Biochemist: The target is adenosylmethionine decarboxylase from Planctomycetales, possibly a single domain of it: MERGKHLLIDCRNVSRDVCLNDAAMLDAMARGAKKAGANVISQVRYHFGHNSPPGFTAVVVLDESHCSAHCYADLGMIALDVFTCGSTDPNDVLAYIREEIDLGDVFIRQVPRFVDGVELERDWETPVANLT

The starting design is a minibinder of 84 residues: SEAAEAAAEVAEQEAEALEQGLPVLVVSVNEPDNGEPDPVFQQVDGPEAAAIFSTIADIEAETEGNPSLYRRRLRELLRRLRSQ

Predicted complex (target, then binder):
């Protein structure tokens, strides 16, 4: 039996402003998790400096779970990660985030965790249609 | 309010650091029951940020399944960062 659900979300064509606004992304991630029924424990954002490509990392620590974003402003790309346990559905978290943040063109892989013999790479070939 | 003042102070410090091209780390601990975050601004370079992330990861691993202990350990870390 799986013990959690993991969404791996690749976002493309994201505006530069979104990829530089770590505060707004972190707030949307935390709010989205709360609305989906998760308990937010801590929030972290790290905005890159001049010696790095512009962007940020944001992480929300949930009770036995997490949500993270890595944003690359020059590429218009976000690597968004939503892992939830129990009754919280990571698709709900994503839907709430998208109410506040324009994630551009979204490609999603949902991976069950702690199941025998599952290979993640076999799901890379086909973009998932818009879930909302 | 105190939360609004803390957030405004962090935003002001962040804006100054970013104008100078310096990286910015903000870490918050949320009060129980989805309470308000208490942010701590830290102006750090990349290696310093990596060390802080590693420490936070260690705290998370050591306190797995115990949010109260995780919060306490993280607050201790943030208190040390504020003093230096």
């Amino acid at each position: 039996m799986e013990r959690g659900k993991h969404l791996l979300i690749d976002c493309r064509n994201v505006s530069r402003d979104v990829c530089l606004n770590d505060a707004a992304m972190l707030d949307a991630m935390a709010r989205g998790a709360k609305k989906a029924g998760a308990n937010v424990i801590s929030q972290v954002r790290y905005h890159f400096g001049h010696n790095s490509p512009p962007g940020f990392t944001a992480v929300v620590v949930l009770d036995e779970s997490h949500c993270s974003a890595h944003c690359y402003a020059d590429l218009g790309m976000i690597a968004l990660d939503v892992f939830t346990c129990g009754s919280t559905d990571p698709n709900d978290v994503l839907a709430y985030i998208r109410e506040e943040i324009d994630l551009g063109d979204v490609f999603i892989r949902q991976v069950p965790r702690f199941v025998d013999g599952v290979e993640l790479e076999r799901d890379w070939e086909t973009p998932v249609a818009n879930l909302t | 309010s105190e939360a609004a003042e803390a957030a405004a102070e962090v935003a002001e410090q962040e804006a100054e650091a970013l104008e100078q091209g310096l990286p910015v780390l903000v870490v918050s601990v949320n009060e129980p029951d989805n309470g308000e975050p208490d942010p701590v601004f830290q102006q750090v370079d990349g290696p310093e940020a990596a060390a802080i992330f590693s420490t936070i990861a260690d705290i998370e691993a050591e306190t797995e399944g115990n949010p109260s202990l995780y919060r306490r350990r993280l607050r201790e870390l943030l208190r040390r960062l504020r003093s230096q």

Where does it sit?

Structural biologist: Its first strand pairs with the target strand running from Ile41 to His47, while its helices meet side chains including the target's Ile41, Arg45 and Tyr46. All structures and effects here are computed predictions, not measurements, and real binding may differ. Each variant is compared with the template, the best design so far.

Biochemist: What does mutating the binder's valine 26 to aspartate do?

Structural biologist: Val26, in the first strand, pairs backbones with the target's Arg45 and also rests against it. The mutation is expected to hurt badly, leaving no reliable binding pose. Although aspartate could attract arginine, it favors strands poorly and probably sacrifices valine's packing.

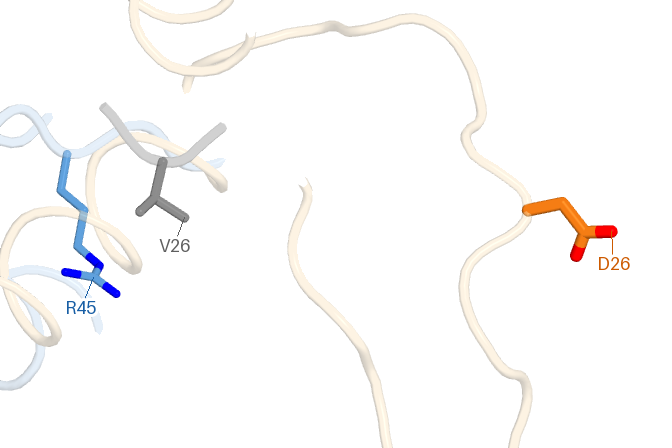
Valine 26 to aspartate, overlaid on the template's pose near target Arg45, with the old side chain gray, the new one orange and target residues blue. Dashes in these pictures mark polar contacts in a single prediction; some don't hold up in repeat predictions, and the text doesn't count them.

Biochemist: And proline 23 to leucine?

Structural biologist: Pro23, early in that strand, lies against the target's Tyr46 and Gly49. Leucine should hurt a great deal. The binder's placement becomes uncertain, perhaps because a longer side chain has too little room here.

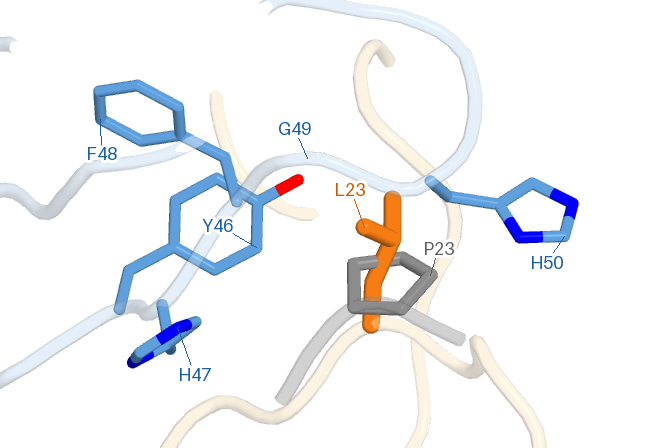
Proline 23 to leucine, beside target residues Tyr46 through His50.

Biochemist: What about glutamate 14 to serine, leucine 18 to phenylalanine and valine 26 to alanine together?

Structural biologist: In the first helix, Glu14 forms a salt bridge with the target's Arg45, which Val26 also contacts, and Leu18 touches the target's His47. This combination is expected to hurt. No clear pose emerges. Weaker contact around Arg45 is plausible, but no single mutation can be blamed.

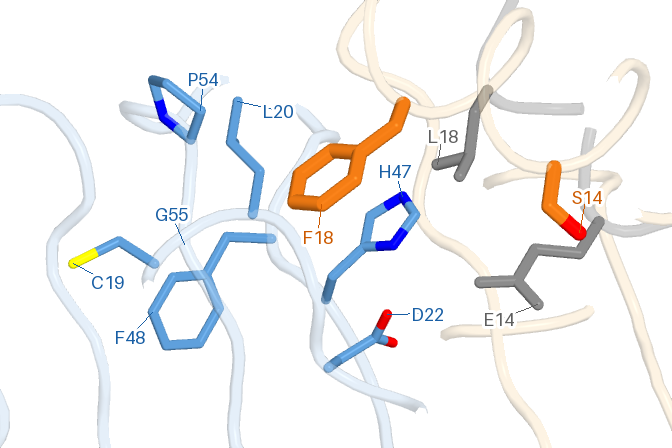
Leucine 18 to phenylalanine and glutamate 14 to serine, with target residues including Asp22, His47 and Phe48.

Biochemist: How does arginine 71 to aspartate fare?

Structural biologist: Arg71, in the third helix, leans on the target's Ile41. Aspartate is predicted to hurt, and the docking becomes unreliable. A short, charged group probably suits that hydrophobic neighbor less than arginine's long stem does.

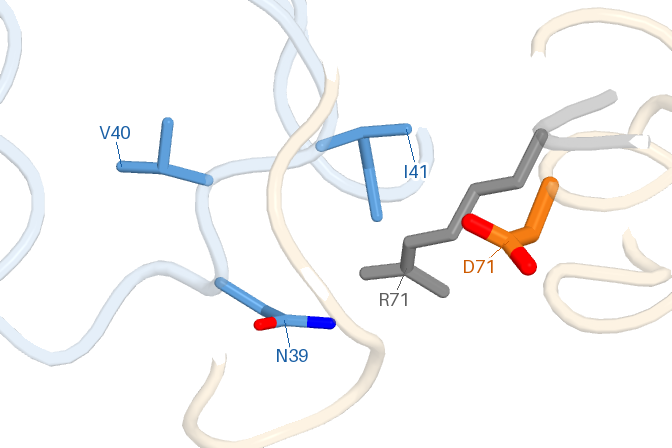
Arginine 71 to aspartate, near target Asn39, Val40 and Ile41.

Biochemist: Suppose we change asparagine 30 to valine.

Structural biologist: Asn30, in the first strand, contacts the target's Val40, Ile41 and Gln43, pairing backbones with Ile41 and hydrogen bonding to Gln43. Valine is expected to help, and this variant becomes the template.

Val30 keeps the pairing and packing, gives up the Gln43 hydrogen bond and adds contact with the target's Ser42. The binder's Asn34 meanwhile loses contacts with the target's Lys34, Ala38 and Asn39. Valine's preference for strands and its nonpolar surface probably outweigh those losses.

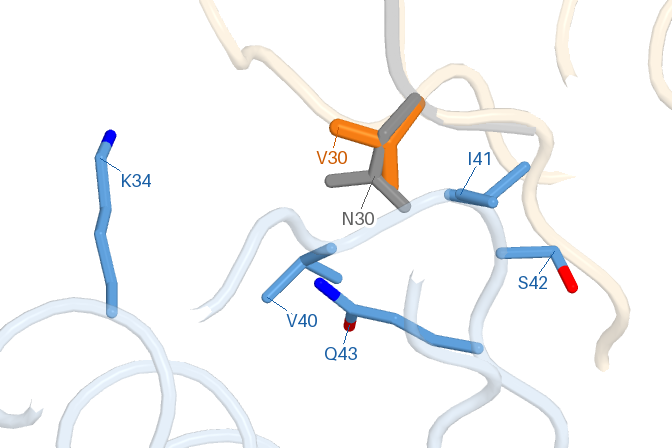
Asparagine 30 to valine, with target Lys34 and Val40 through Gln43.

Biochemist: What of leucine 18 to aspartate, proline 23 to lysine and proline 67 to alanine?

Structural biologist: Leu18 meets the target's His47, Pro23 its Tyr46 and Gly49, and Pro67, in the third helix, its Ile41. Together these should hurt severely. The binder has no dependable placement. Putting charges at nonpolar contacts may be responsible, though the effects cannot be separated.

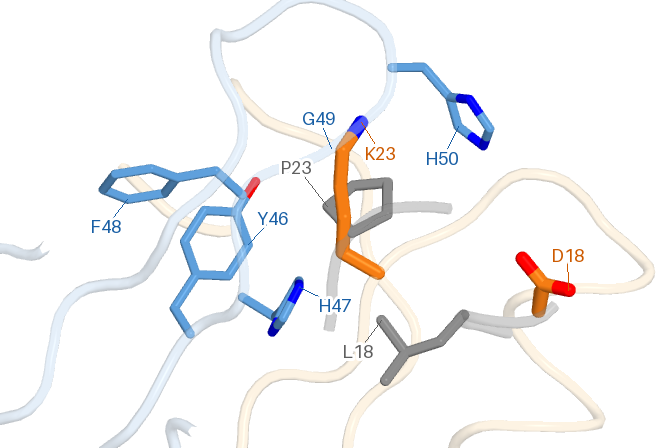
Proline 23 to lysine and leucine 18 to aspartate, beside target Tyr46 through His50.

Biochemist: And valine 27 to serine, glycine 46 to alanine and phenylalanine 53 to tyrosine?

Structural biologist: Val27 sits against the target's Val44. In the second helix, the backbone of Gly46 hydrogen bonds to the target's Tyr46, and Phe53 covers both those target residues. The set is expected to hurt greatly, with no convincing pose. New hydroxyls might disturb this hydrophobic patch, or alanine might crowd the space glycine leaves.

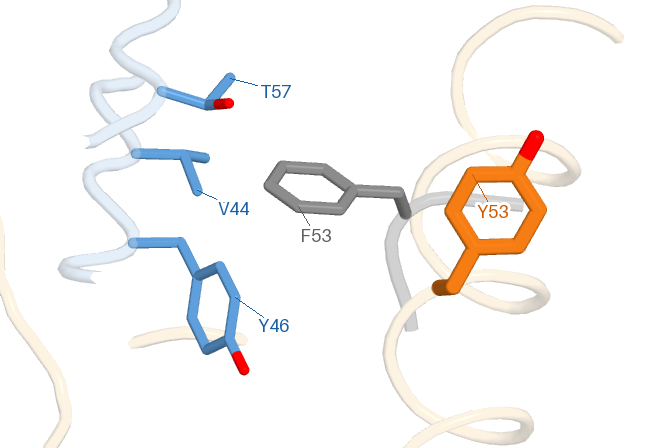
Phenylalanine 53 to tyrosine, overlaid on the template's pose near target Val44, Tyr46 and Thr57.

Biochemist: What happens with proline 23 to glycine, proline 37 to leucine and glutamate 60 to histidine?

Structural biologist: Pro23 rests on the target's Tyr46 and Gly49. Pro37, in the second strand, only grazes the target's Gln43, and Glu60, in the second helix, skims its Val61 and Ser65. This variant is expected to help greatly, so all three mutations enter the template.

His60 nestles against the target's Val61, Glu64 and Ser65 and hydrogen bonds to the backbone of its Leu62 and Asp63. Leu37 takes over from Val30 against the target's Gln43, while Gly23 lightly brushes target Tyr46 through Gly49. The binder's Val44 gains packing against the target's Tyr46, and Phe53 reaches the target's Val59. Replacing a negative charge beside an acidic loop with a hydrogen bond donor looks favorable, but any of the three could contribute.

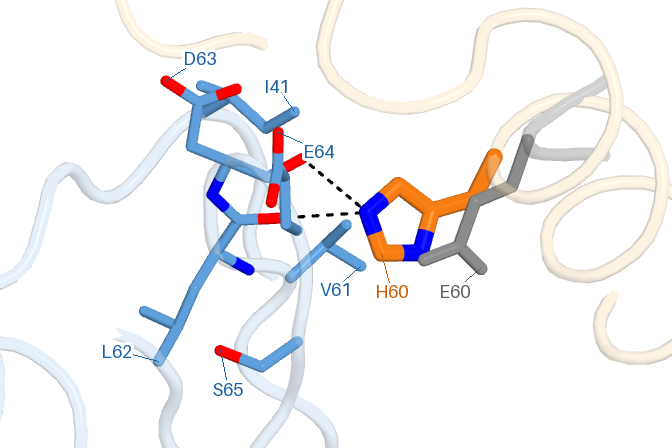
Glutamate 60 to histidine, with target Ile41 and Val61 through Ser65.

Biochemist: How about glutamate 14 to arginine, valine 26 to alanine and alanine 49 to arginine?

Structural biologist: Glu14 and Val26 both engage the target's Arg45, and Ala49, in the second helix, touches its Tyr46. The prediction is that these hurt badly, leaving the pose unresolved. Arg14 could turn a salt bridge into repulsion, although the other mutations may matter as much.

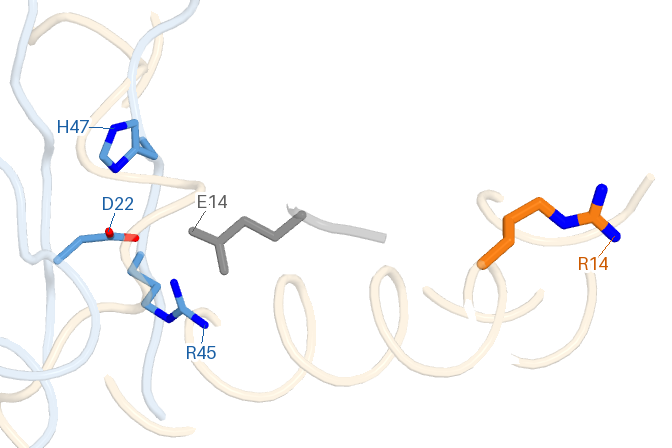
Glutamate 14 to arginine, overlaid on the template's pose near target Asp22, Arg45 and His47.

Biochemist: And alanine 4 to glutamate, glutamate 64 to isoleucine and arginine 79 to glutamate?

Structural biologist: The helical residues Ala4 and Arg79 have no consistent target contact, and the binder's Glu64, in a loop, just brushes the target's own Glu64. Little change is expected, so the template stays. Ile64 settles against that target glutamate, and Leu18 gains a backbone hydrogen bond to the target's His50, but the added contacts bring no evident benefit.

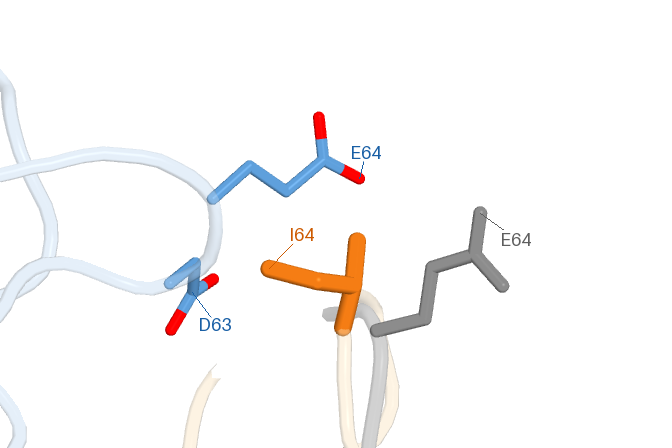
Binder glutamate 64 to isoleucine, beside target Asp63 and Glu64.

Biochemist: What does glycine 21 to leucine do?

Structural biologist: Gly21, in the loop before the first strand, shares a backbone hydrogen bond with the target's His50. Leucine is expected to hurt severely. No trustworthy pose remains, possibly because the loop needs a backbone shape that glycine adopts more easily.

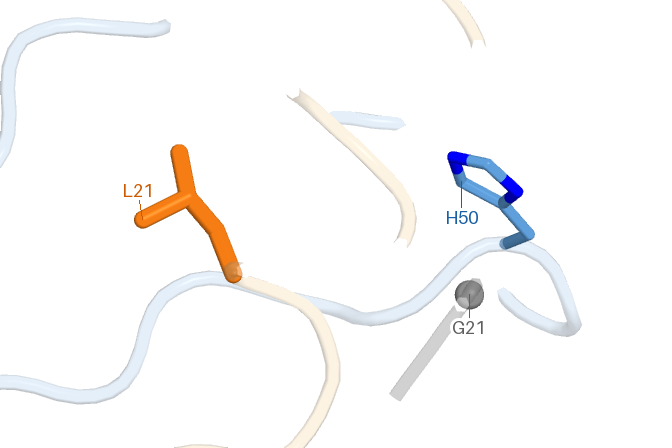
Glycine 21 to leucine, overlaid on the template's pose near target His50.

Biochemist: And the binder's glutamine 43 to asparagine?

Structural biologist: That residue, in the second strand, makes no lasting contact with the target. Shortening it should neither help nor hurt, and the template is unchanged. Asparagine makes no lasting contact either, which probably explains the tolerance.

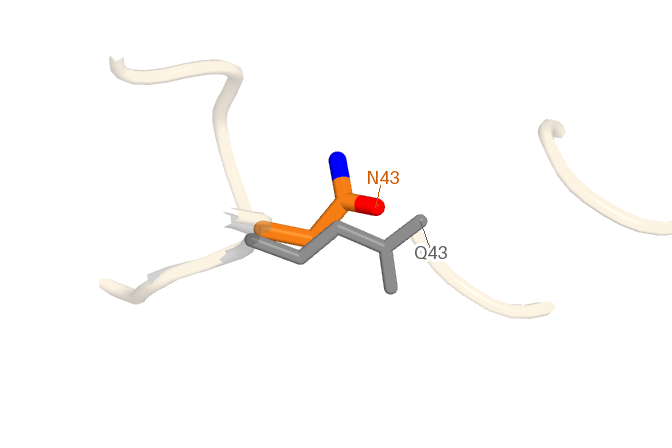
Binder glutamine 43 to asparagine, with no target residue close enough to draw.

Biochemist: What about alanine 49 to phenylalanine?

Structural biologist: Ala49 touches the target's Tyr46. The expected effect is about neutral, so alanine stays. Phe49 reaches the target's Tyr46 and Thr57, but Phe53 loses those contacts and the target's Val44. One ring seems simply to displace the other.

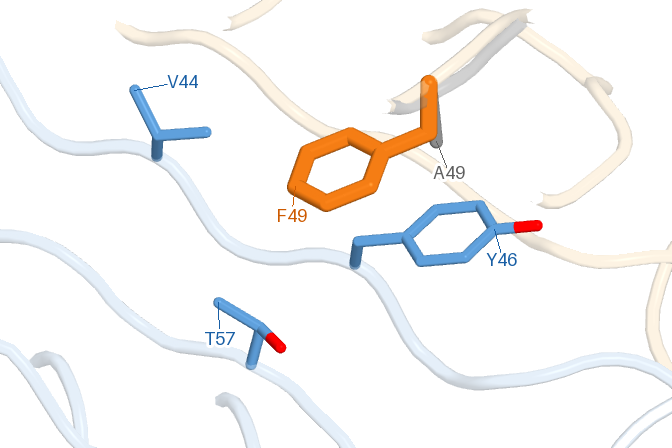
Alanine 49 to phenylalanine, near target Val44, Tyr46 and Thr57.

Biochemist: Consider serine 28 to asparagine, aspartate 45 to phenylalanine and histidine 60 to threonine.

Structural biologist: Ser28 pairs backbones with the target's Gln43, the backbone of Asp45 hydrogen bonds to its Tyr46, and His60 holds its Val61 to Ser65 stretch. These mutations are expected to hurt a great deal.

Asn28 keeps the pairing, but Phe45 and Thr60 make no stable target contact. Val30 also loses the target's Ser42, Leu37 loses the target's Gln43, and the binder's Val44 loses its backbone hydrogen bond to Tyr46. That fits an important role for His60, without isolating it from the other changes.

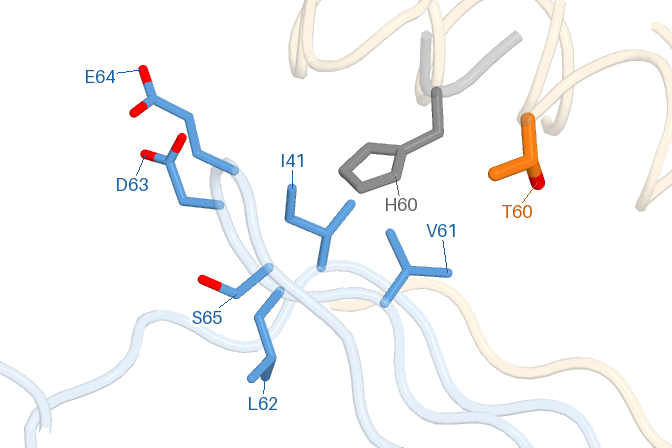
Histidine 60 to threonine, with target Ile41 and Val61 through Ser65.

Biochemist: And leucine 22 to methionine, valine 27 to threonine and glutamate 64 to aspartate?

Structural biologist: The loop residues Leu22 and Glu64 only graze the target's Gly49 and Glu64, respectively, while Val27 lies against its Val44. No appreciable change is predicted, and none is carried forward. Met22 still grazes Gly49, Asp64 loses contact, Thr27 merely skims the target's Gln43 and Val44, and Val30 regains that Gln43. Threonine may be tolerated because it keeps valine's branched shape.

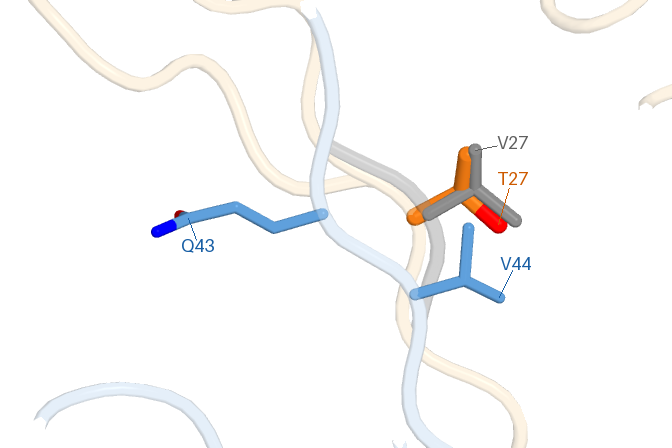
Valine 27 to threonine, beside target Gln43 and Val44.

Biochemist: How does arginine 71 to histidine fare?

Structural biologist: In this template, Arg71 has only a glancing contact with the target's Ile41. Histidine is expected to help and joins the template. It hydrogen bonds to the backbone of Ile41. Its compact ring probably offers a well-placed donor, which aspartate could not supply.

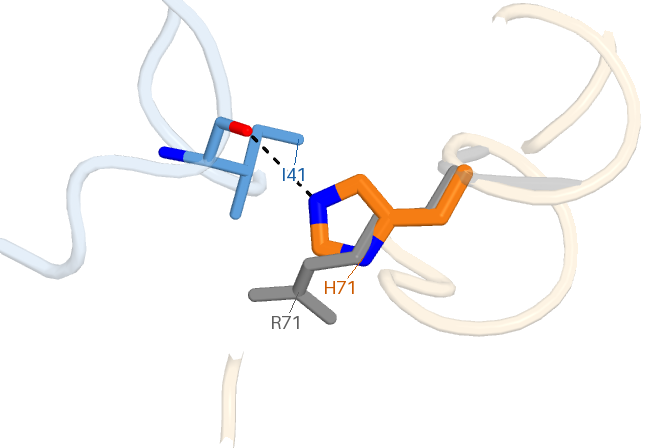
Arginine 71 to histidine, beside target Ile41.

Biochemist: Which design comes out best overall?

Structural biologist: The one combining proline 23 to glycine, asparagine 30 to valine, proline 37 to leucine, glutamate 60 to histidine and arginine 71 to histidine. Together these are expected to help greatly relative to the start, and the interface is confidently predicted. Its sequence is: SEAAEAAAEVAEQEAEALEQGLGVLVVSVVEPDNGELDPVFQQVDGPEAAAIFSTIADIHAETEGNPSLYHRRLRELLRRLRSQ

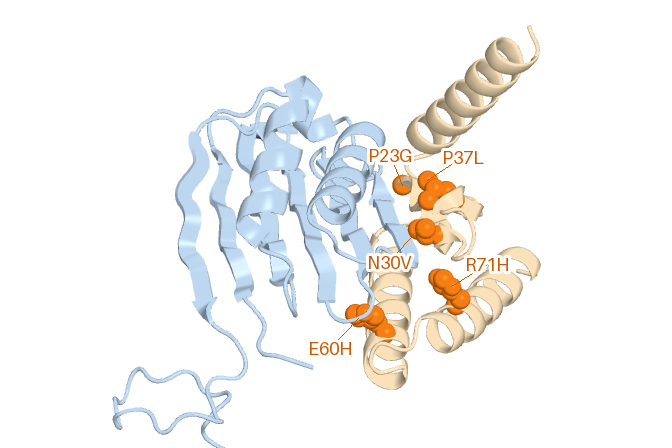
The whole final complex, with the target pale blue, the binder pale orange and side chains that differ from the start as orange spheres.

Biochemist: So what does this target want from a binder?

Structural biologist: The predictions favor a strand whose Val24, Val26, Ser28 and Val30 pair backbones with the target's His47, Arg45, Gln43 and Ile41. They prefer branched nonpolar side chains at binder positions 26 and 30, glycine at 21 and a compact residue at 23.

Around that strand, they favor nonpolar cover for the target's Val44 and Tyr46, as Phe53 provides, with no gain from another ring at binder position 49. The binder's Pro67 and Tyr70 cover the target's Ile41. Histidines that reach the target's backbone suit binder position 71 and probably 60.

They argue against aspartate at binder positions 26 or 71 and leucine at 21 or 23. Less certainly, since those mutations came in groups, they disfavor losing the Glu14 salt bridge to the target's Arg45 or putting charges at the binder's nonpolar contacts.